# Reshaping a nanobody against a plasmid stabilization protein

The starting design is a nanobody that lies along a strand of a plasmid stabilization protein from Saprospirales and reaches onto the neighbouring helices. Every structure and binding outcome here comes from computation, not experiment.

Target: MEPTYQIVLSSGAQQNLRDIYDYLHDHVSLETAEHVKEGLEAAIARLSQSPEANGLLKGHSSSIVYRRVLKWSYRIIFTIEEKQLIVVVIRVDNQKMSPSSLENLP

Starting nanobody: QVQLVESGGGLVRPGGSLRLSCAASGSIPNLYSMGWYRQAPGKQRELVARINKFGVATYADSVKGRFTISRDNAKNAVYLQMNSLKPEDTAVYYCNAAKRWRGTTQYWGQGTQVTVSS

A model of the two together, with the target as the first chain:
């Protein structure tokens, strides 16, 4: 019997998804923007089951345990609040972003 | 066409709890998101919490850790469990539903009063 986690997007992650969508809508197509957004949302939703099975995020100095899931070229960064059964998605970015993108992790 | 019916508001002491419920009538399947907004006198309406059809939630910073949103897709219903209530939470709470992530089609309830006062 495995617990189900509630998935919460931080305000930063919500803005990341909006920025990804807007970029694709403006520079590729509506169809691509919707496809990518739905794929990212589905990947995020799957974190409700066994989120701890996903790999640790490397390359940061915080004592907080961050994990990540990859979907296409995107990286979904999250934490787990195990006592509350909550997964908090902190960031959604492109895997090829500069090292500075990790500086603002809580 | 779609009607949102809220319930569960009321008067509660600081530190208390309330659970708001909202059900959509009118047979609109596939609502993308449902959620709650609130408006206190003299203030703009603000998002409290929203949950999409995949179960992914977003909260205002002021309610994180105290409020929990949940959704029953089969019933087209959304719930807001409000714990550790503060006088600052006093407002009219409005149920909201959006048919699509982007677009103009949104539905609003009539609002339910939540008052947190000693």
């Amino acid at each position: 019997m495995e617990p189900t986690y509630q998935i919460v997007l931080s305000s930063g992650a919500q803005q990341n998804l909006r920025d990804i969508y807007d970029y694709l809508h403006d520079h590729v197509s509506l169809e691509t923007a919707e496809h990518v957004k739905e794929g990212l949302e589905a990947a995020i939703a799957r974190l409700s089951q066994s989120p701890e099975a996903n790999g640790l995020l490397k390359g940061h100095s915080s004592s907080i345990v961050y994990r990540r899931v990859l979907k296409w070229s995107y990286r979904i960064i999250f934490t787990i609040e195990e006592k509350q059964l909550i997964v908090v998605v902190i960031r959604v970015d492109n895997q090829k972003m500069s090292p500075s993108s990790l500086e603002n992790l809580p | 066409q779609v009607q949102l019916v809220e319930s569960g508001g009321g008067l509660v002491r600081p530190g208390g709890s309330l659970r708001l419920s909202c059900a959509a009538s009118g047979s609109i399947p596939n609502l993308y998101s449902m959620g709650w907004y609130r408006q206190a006198p003299g203030k703009q309406r603000e998002l409290v919490a929203r949950i999409n059809k995949f179960g992914v939630a977003t909260y205002a910073d002021s309610v994180k850790g105290r409020f929990t949103i949940s959704r029953d897709n089969a019933k087209n219903a959304v719930y807001l469990q409000m714990n550790s209530l503060k006088p600052e939470d006093t407002a009219v709470y409005y149920c909201n539903a959006a048919k699509r992530w982007r677009g103009t089609t949104q539905y609003w309830g009539q609002g339910t009063q939540v008052t947190v006062s000693s």

Residues are numbered sequentially along each chain, not by an antibody scheme. In the nanobody's CDR2 loop, Ala57 pairs backbone to backbone with target Ile7 and Leu9, while Val56 nestles among target Ile7, Leu9, Ile44 and Ala45. Tyr32 in CDR1 hydrogen-bonds to target Lys37 and Glu41. In CDR3, Trp101 and Arg102 lean on target Tyr21.

Each step mutates the parent, meaning the best design so far.

## Step 1

How does the design fare with arginine 50 to aspartate, asparagine 52 to glutamine and threonine 58 to proline? Worse than the parent, by prediction, so the parent stays.

Arg50 and Asn52 only graze the target, while Thr58 rests on target Gln14. The variant cannot be placed reliably. Proline may distort the pairing strand, but the three effects cannot be separated.

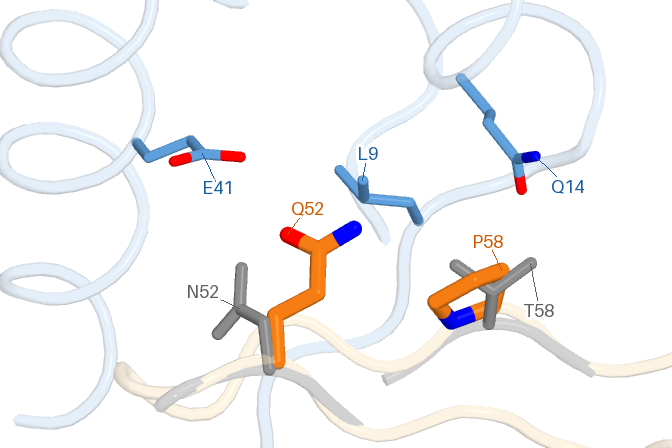
Threonine 58 to proline and asparagine 52 to glutamine, overlaid on the parent's pose, with old side chains gray, new ones orange, and target Leu9, Gln14 and Glu41 blue. The close-ups each come from a single predicted structure, whose polar contacts are dashed; the text goes by what most predictions agree on, which may be fewer bonds.

## Step 2

Does glycine 55 to serine make a poorer binder? No, it is predicted to be about equivalent, and the parent is kept.

Both residues merely brush target Ile7, so the small added side chain seems to have little to do.

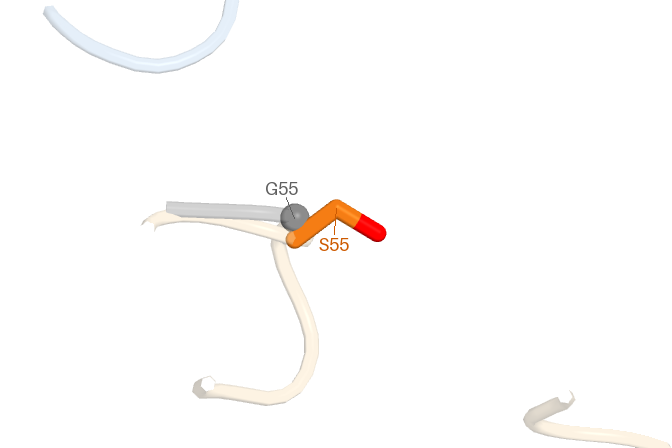
Glycine 55 to serine, with no target residue near enough to draw.

## Step 3

How would binding shift with valine 56 to isoleucine and tryptophan 101 to methionine? It is predicted to strengthen greatly, and this variant becomes the parent.

Ile56 keeps target Ile7, Leu9 and Ile44, and touches Glu41 in place of Ala45. Met101 keeps target Tyr21 and Lys37, trading Arg18 for Glu34 and Glu38. Elsewhere, Thr58 gains target Leu9, and Tyr32 loses its bond to target Lys37. Isoleucine's extra carbon may fill the hydrophobic patch better, and flexible methionine may follow the helix better than a rigid ring, though neither is tested alone.

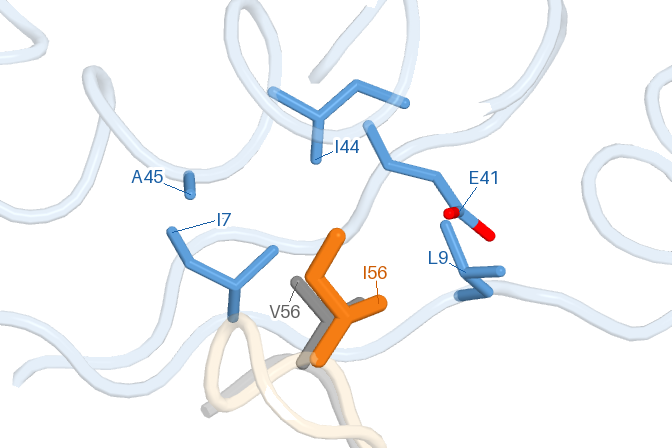
Valine 56 to isoleucine among target Ile7, Leu9, Glu41, Ile44 and Ala45.

## Step 4

How does tyrosine 59 to aspartate compare with the parent? It fares worse in the prediction and is dropped.

Tyr59 lies against target Val8, whereas Asp59 finds no lasting partner. Ala57's backbone bonds also vanish, as does Ile56's contact with target Ile7. The ring probably helps hold the paired strands together.

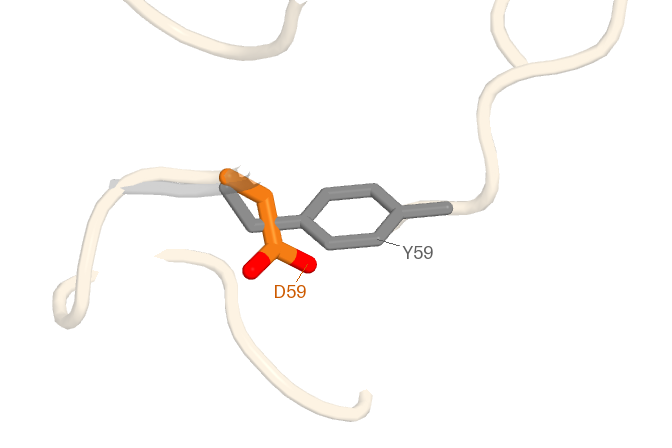
Tyrosine 59 to aspartate, with the parent overlaid on the new pose and no target residue near enough to draw.

## Step 5

Is the binder poorer with isoleucine 56 to valine, methionine 101 to tryptophan and arginine 102 to serine? Yes, it is predicted to be far poorer, so the parent stands.

Val56 and Trp101 resume their starting contacts. Ser102 loses arginine's salt bridge to target Asp22 and hardly reaches Tyr21, and the binder's Tyr32 stops packing against target Glu41. Undoing step 3 plausibly explains much of the loss.

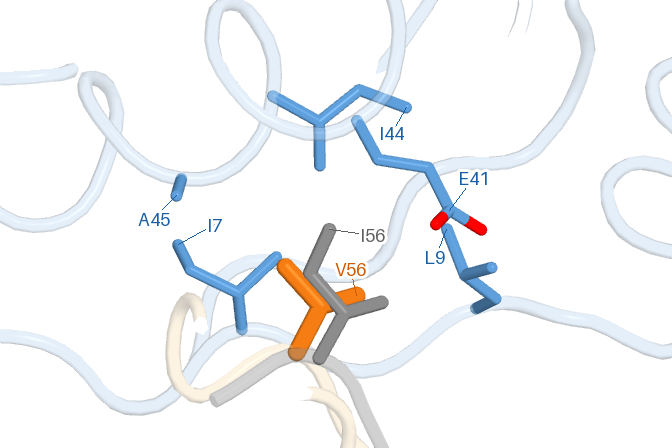
Isoleucine 56 to valine beside target Ile7, Leu9, Ile44 and Ala45.

## Step 6

What would phenylalanine 54 to leucine do to binding? It is expected to strengthen it, and Leu54 is carried forward.

Phe54 covers target Glu38, Glu41 and Ala42, while the smaller leucine sits on Glu41 and Ala45. Met101 exchanges target Glu34 for Arg18, Arg102 gains a salt bridge to target Asp26, and Lys53 loses one to target Glu38. Leucine may suit the helix surface better, or the benefit may come from this wider settling.

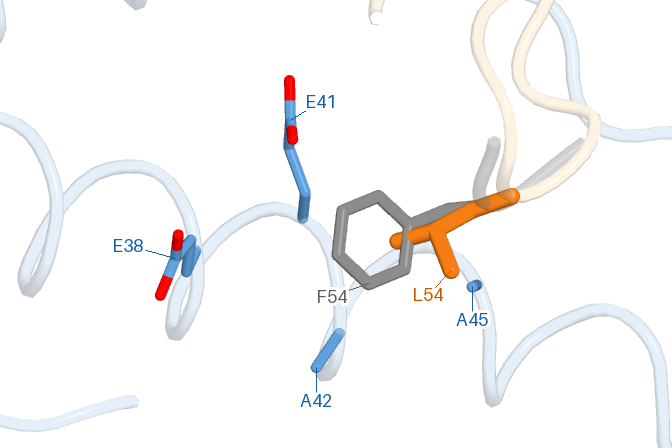
Phenylalanine 54 to leucine against target Glu38, Glu41, Ala42 and Ala45.

## Step 7

How does the design do with leucine 54 to lysine and arginine 102 to lysine? Its computed binding is worse, and neither mutation is kept.

Lys54 retains leucine's contacts and adds target Ala42 and a salt bridge to Glu38. Lys102 keeps target Tyr21 and Asp22 but loses His25 and Asp26. A new salt bridge is no guarantee of gain, perhaps because exposed charges are already well served by water.

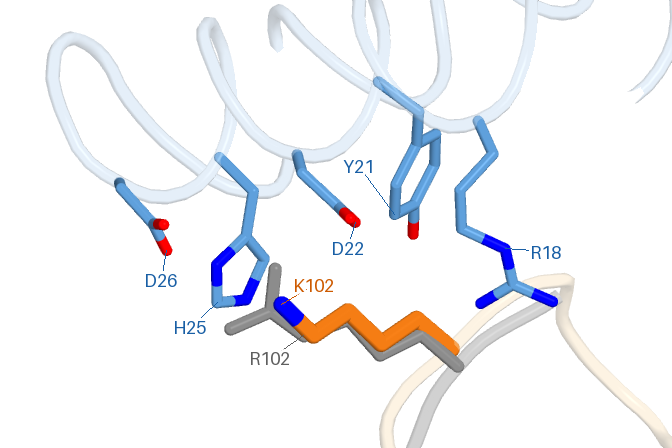
Arginine 102 to lysine near target Tyr21, Asp22, His25 and Asp26.

## Step 8

Do tyrosine 32 to methionine, arginine 100 to histidine and arginine 102 to serine give a poorer binder? Yes, a much poorer one by prediction, leaving the parent in place.

None of the new residues holds a steady contact. Tyr32's hydrogen bond to target Glu41 goes, along with Arg102's salt bridges, while Arg100 had little to lose. The nanobody shifts, and Met101 leaves target Arg18, Tyr21 and Lys37. Loosening two loops together probably costs too much.

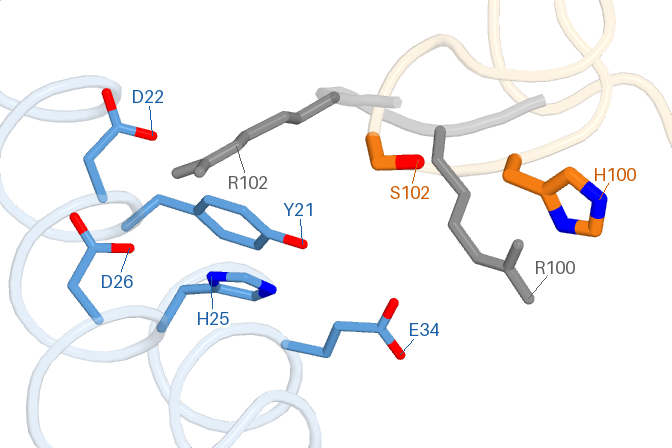
Arginine 102 to serine and arginine 100 to histidine, with target Tyr21, Asp22, Asp26 and Glu34.

## Step 9

How would binding respond to arginine 100 to aspartate, methionine 101 to tryptophan and arginine 102 to serine? It is predicted to weaken, so the variant is set aside.

Trp101 touches the same target residues as Met101, but Asp100 and Ser102 make no stable contact. The clearest loss, and a possible cause, is Arg102's hold on target Tyr21, Asp22, His25 and Asp26.

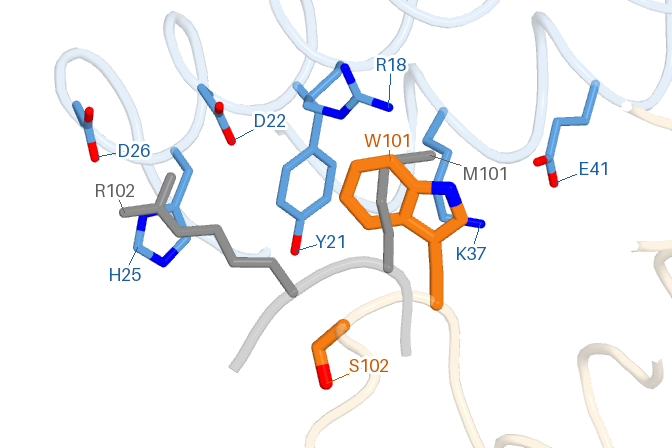
Methionine 101 to tryptophan and arginine 102 to serine, near target Arg18, Tyr21, Asp22 and Lys37.

## Step 10

How does a variant with isoleucine 56 to leucine, alanine 57 to valine and tyrosine 59 to glutamine fare? Worse, as modelled, and the parent remains.

Leu56 meets the same partners as isoleucine. Val57 keeps the backbone pairing and adds target Gln6 and Val8. However, Gln59 only skims Val8, and Leu54 loses target Ala45. Losing the tyrosine ring may again matter, as may the changed branching at position 56.

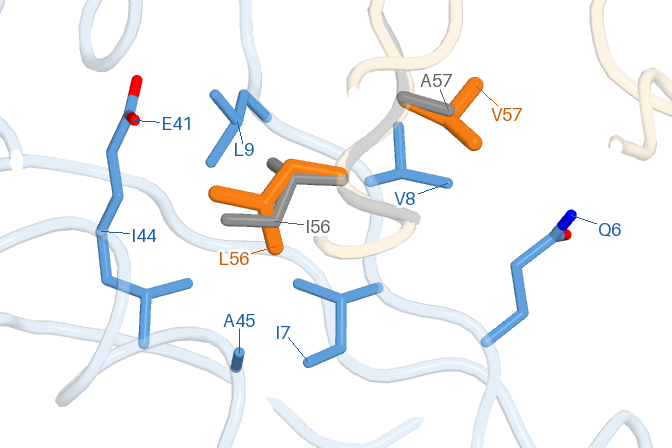
Isoleucine 56 to leucine and alanine 57 to valine along target Gln6, Ile7, Val8 and Leu9.

## Step 11

Is binding poorer with isoleucine 56 to lysine, threonine 58 to tyrosine and methionine 101 to alanine? Yes, far poorer in the prediction, and all three are discarded.

No dependable pose emerges, so only the old contacts offer clues. Lysine brings a charge to the hydrophobic patch, tyrosine adds bulk where Thr58 bonds to target Gln14, and alanine is probably too short to span target Tyr21 and Lys37.

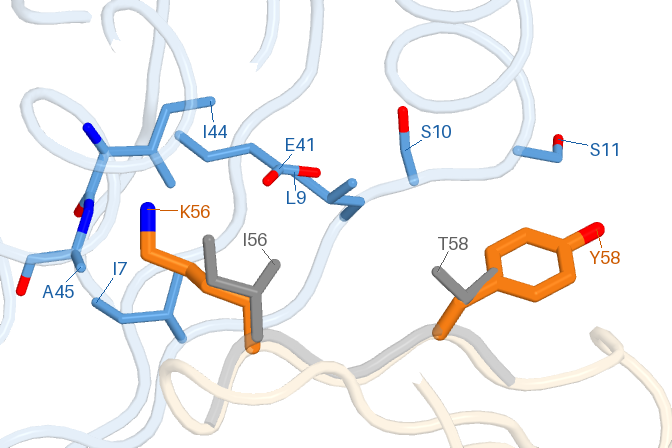
Isoleucine 56 to lysine and threonine 58 to tyrosine, overlaid on the parent's pose by target Ile7, Leu9, Ser11 and Ile44.

## Step 12

Which way would binding move with isoleucine 56 to threonine and threonine 58 to glutamate? It is expected to weaken sharply, so the parent carries on.

Again the variant's placement is uncertain. Threonine branches like isoleucine but is smaller and polar, likely a poor match for target Ile7, Leu9 and Ile44. Glutamate may also disturb the contact with target Gln14.

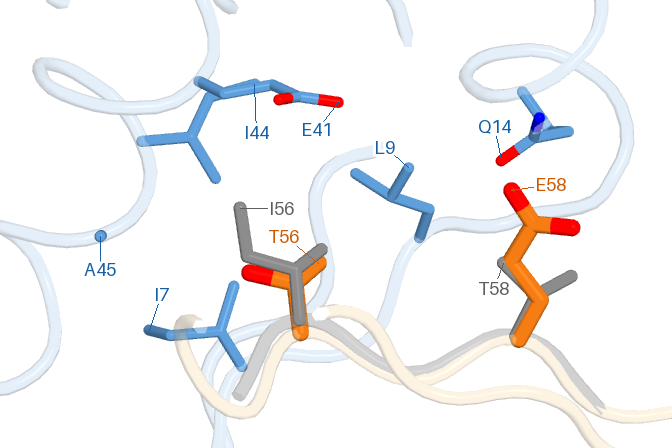
Isoleucine 56 to threonine and threonine 58 to glutamate, overlaid on the parent's pose by target Ile7, Leu9, Gln14 and Ile44.

## Step 13

How does the design compare after asparagine 52 to histidine, alanine 57 to leucine and arginine 102 to asparagine? It is predicted to bind better and becomes the parent.

His52 packs against and hydrogen-bonds to target Glu41, which Asn52 scarcely reaches. Leu57 keeps the backbone pairing and adds target Val8. Asp61 gains a hydrogen bond to target Ser11, Met101 trades target Arg18 for Glu34 and Glu38, and Leu54 leaves target Glu41. Asn102 gives up arginine's salt bridges, a loss the combined gains appear to outweigh.

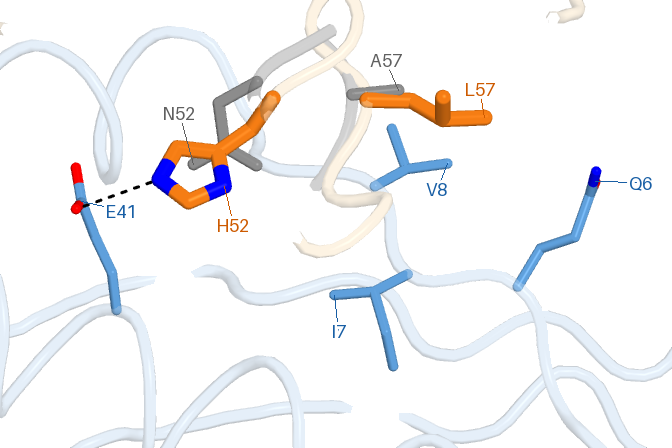
Alanine 57 to leucine and asparagine 52 to histidine, with target Gln6, Ile7, Val8 and Glu41.

## Step 14

Do tyrosine 32 to phenylalanine, glycine 55 to alanine and isoleucine 56 to leucine leave a poorer binder? Yes, computed binding falls steeply, and none is kept.

Without the hydroxyl, Phe32 cannot hydrogen-bond to target Glu41 and hardly touches it. Ala55 and Leu56 keep their predecessors' contacts, while Asp61 loses target Ser11 and Met101 loses target Glu38. The missing hydroxyl is a natural suspect, though leucine's shape could contribute.

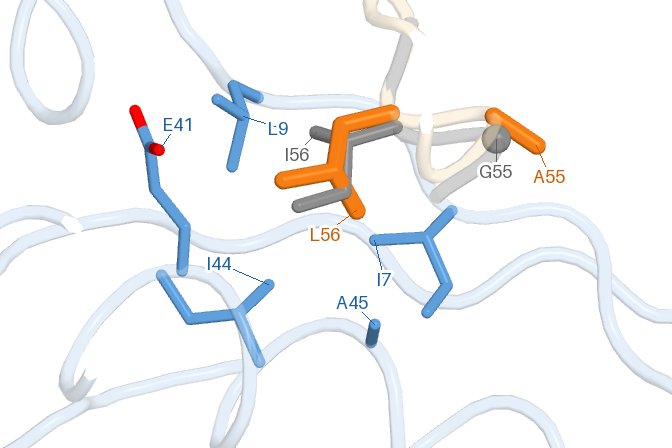
Isoleucine 56 to leucine and glycine 55 to alanine near target Ile7, Leu9, Glu41 and Ile44.

## Step 15

How would asparagine 102 to valine shift binding? It is predicted to weaken it, so Asn102 stays.

Asparagine lightly touches target Tyr21, Leu30 and Glu34, whereas valine settles against Tyr21. That looks like a gain, so the contacts do not explain the result.

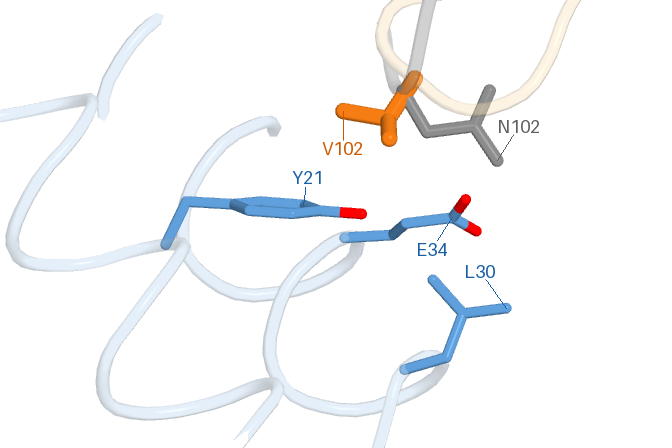
Asparagine 102 to valine beside target Tyr21, Leu30 and Glu34.

## Step 16

How does the design fare with isoleucine 56 to valine and leucine 57 to alanine? Far worse, by prediction, and the parent is retained.

The variant has no trustworthy pose. Both mutations trim hydrophobic side chains that cover target Ile7, Val8 and Leu9. The starting design docks with these same smaller residues, so their effect may depend on the rest of the binder.

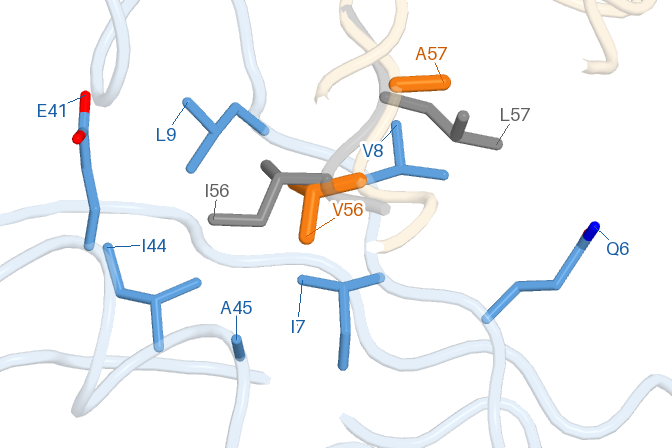
Isoleucine 56 to valine and leucine 57 to alanine, overlaid on the parent's pose by target Ile7, Val8, Leu9 and Ile44.

## The resulting design

The best design comes from step 13 and is predicted to bind far better than the start. Its mutations leave it with His52, Leu54, Ile56, Leu57, Met101 and Asn102.

Final nanobody: QVQLVESGGGLVRPGGSLRLSCAASGSIPNLYSMGWYRQAPGKQRELVARIHKLGILTYADSVKGRFTISRDNAKNAVYLQMNSLKPEDTAVYYCNAAKRMNGTTQYWGQGTQVTVSS

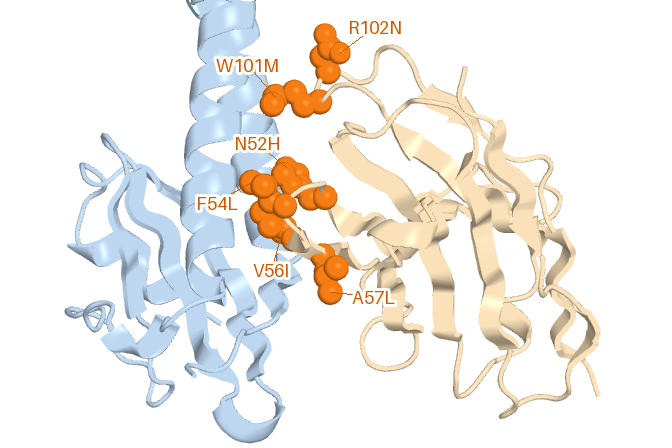
The final complex, with the target pale blue, the binder pale orange and side chains that differ from the start as orange spheres.

## What this target wants

The predictions favor a CDR2 whose backbone pairs with the target strand at binder position 57, surrounded by hydrophobic side chains. Isoleucine at 56 fills the patch around target Ile7, Leu9 and Ile44. Leu57 and Tyr59 cover target Val8, and Leu54 meets target Ala45.

Around that core, they favor hydrogen-bond donors at binder positions 32 and 52 for target Glu41, with Thr58 and Asp61 facing target Gln14 and Ser11. Flexible methionine at 101 spans target Tyr21 and the helix bearing Lys37. Position 102 can do without a salt bridge, and polar asparagine is preferred there to valine.

They disfavor aspartate at 59, and every variant that replaces Ile56, Tyr32 or Thr58 loses ground, although those mutations always come with others. The safest expectation is to preserve the strand pairing and keep charged, polar or smaller side chains out of position 56.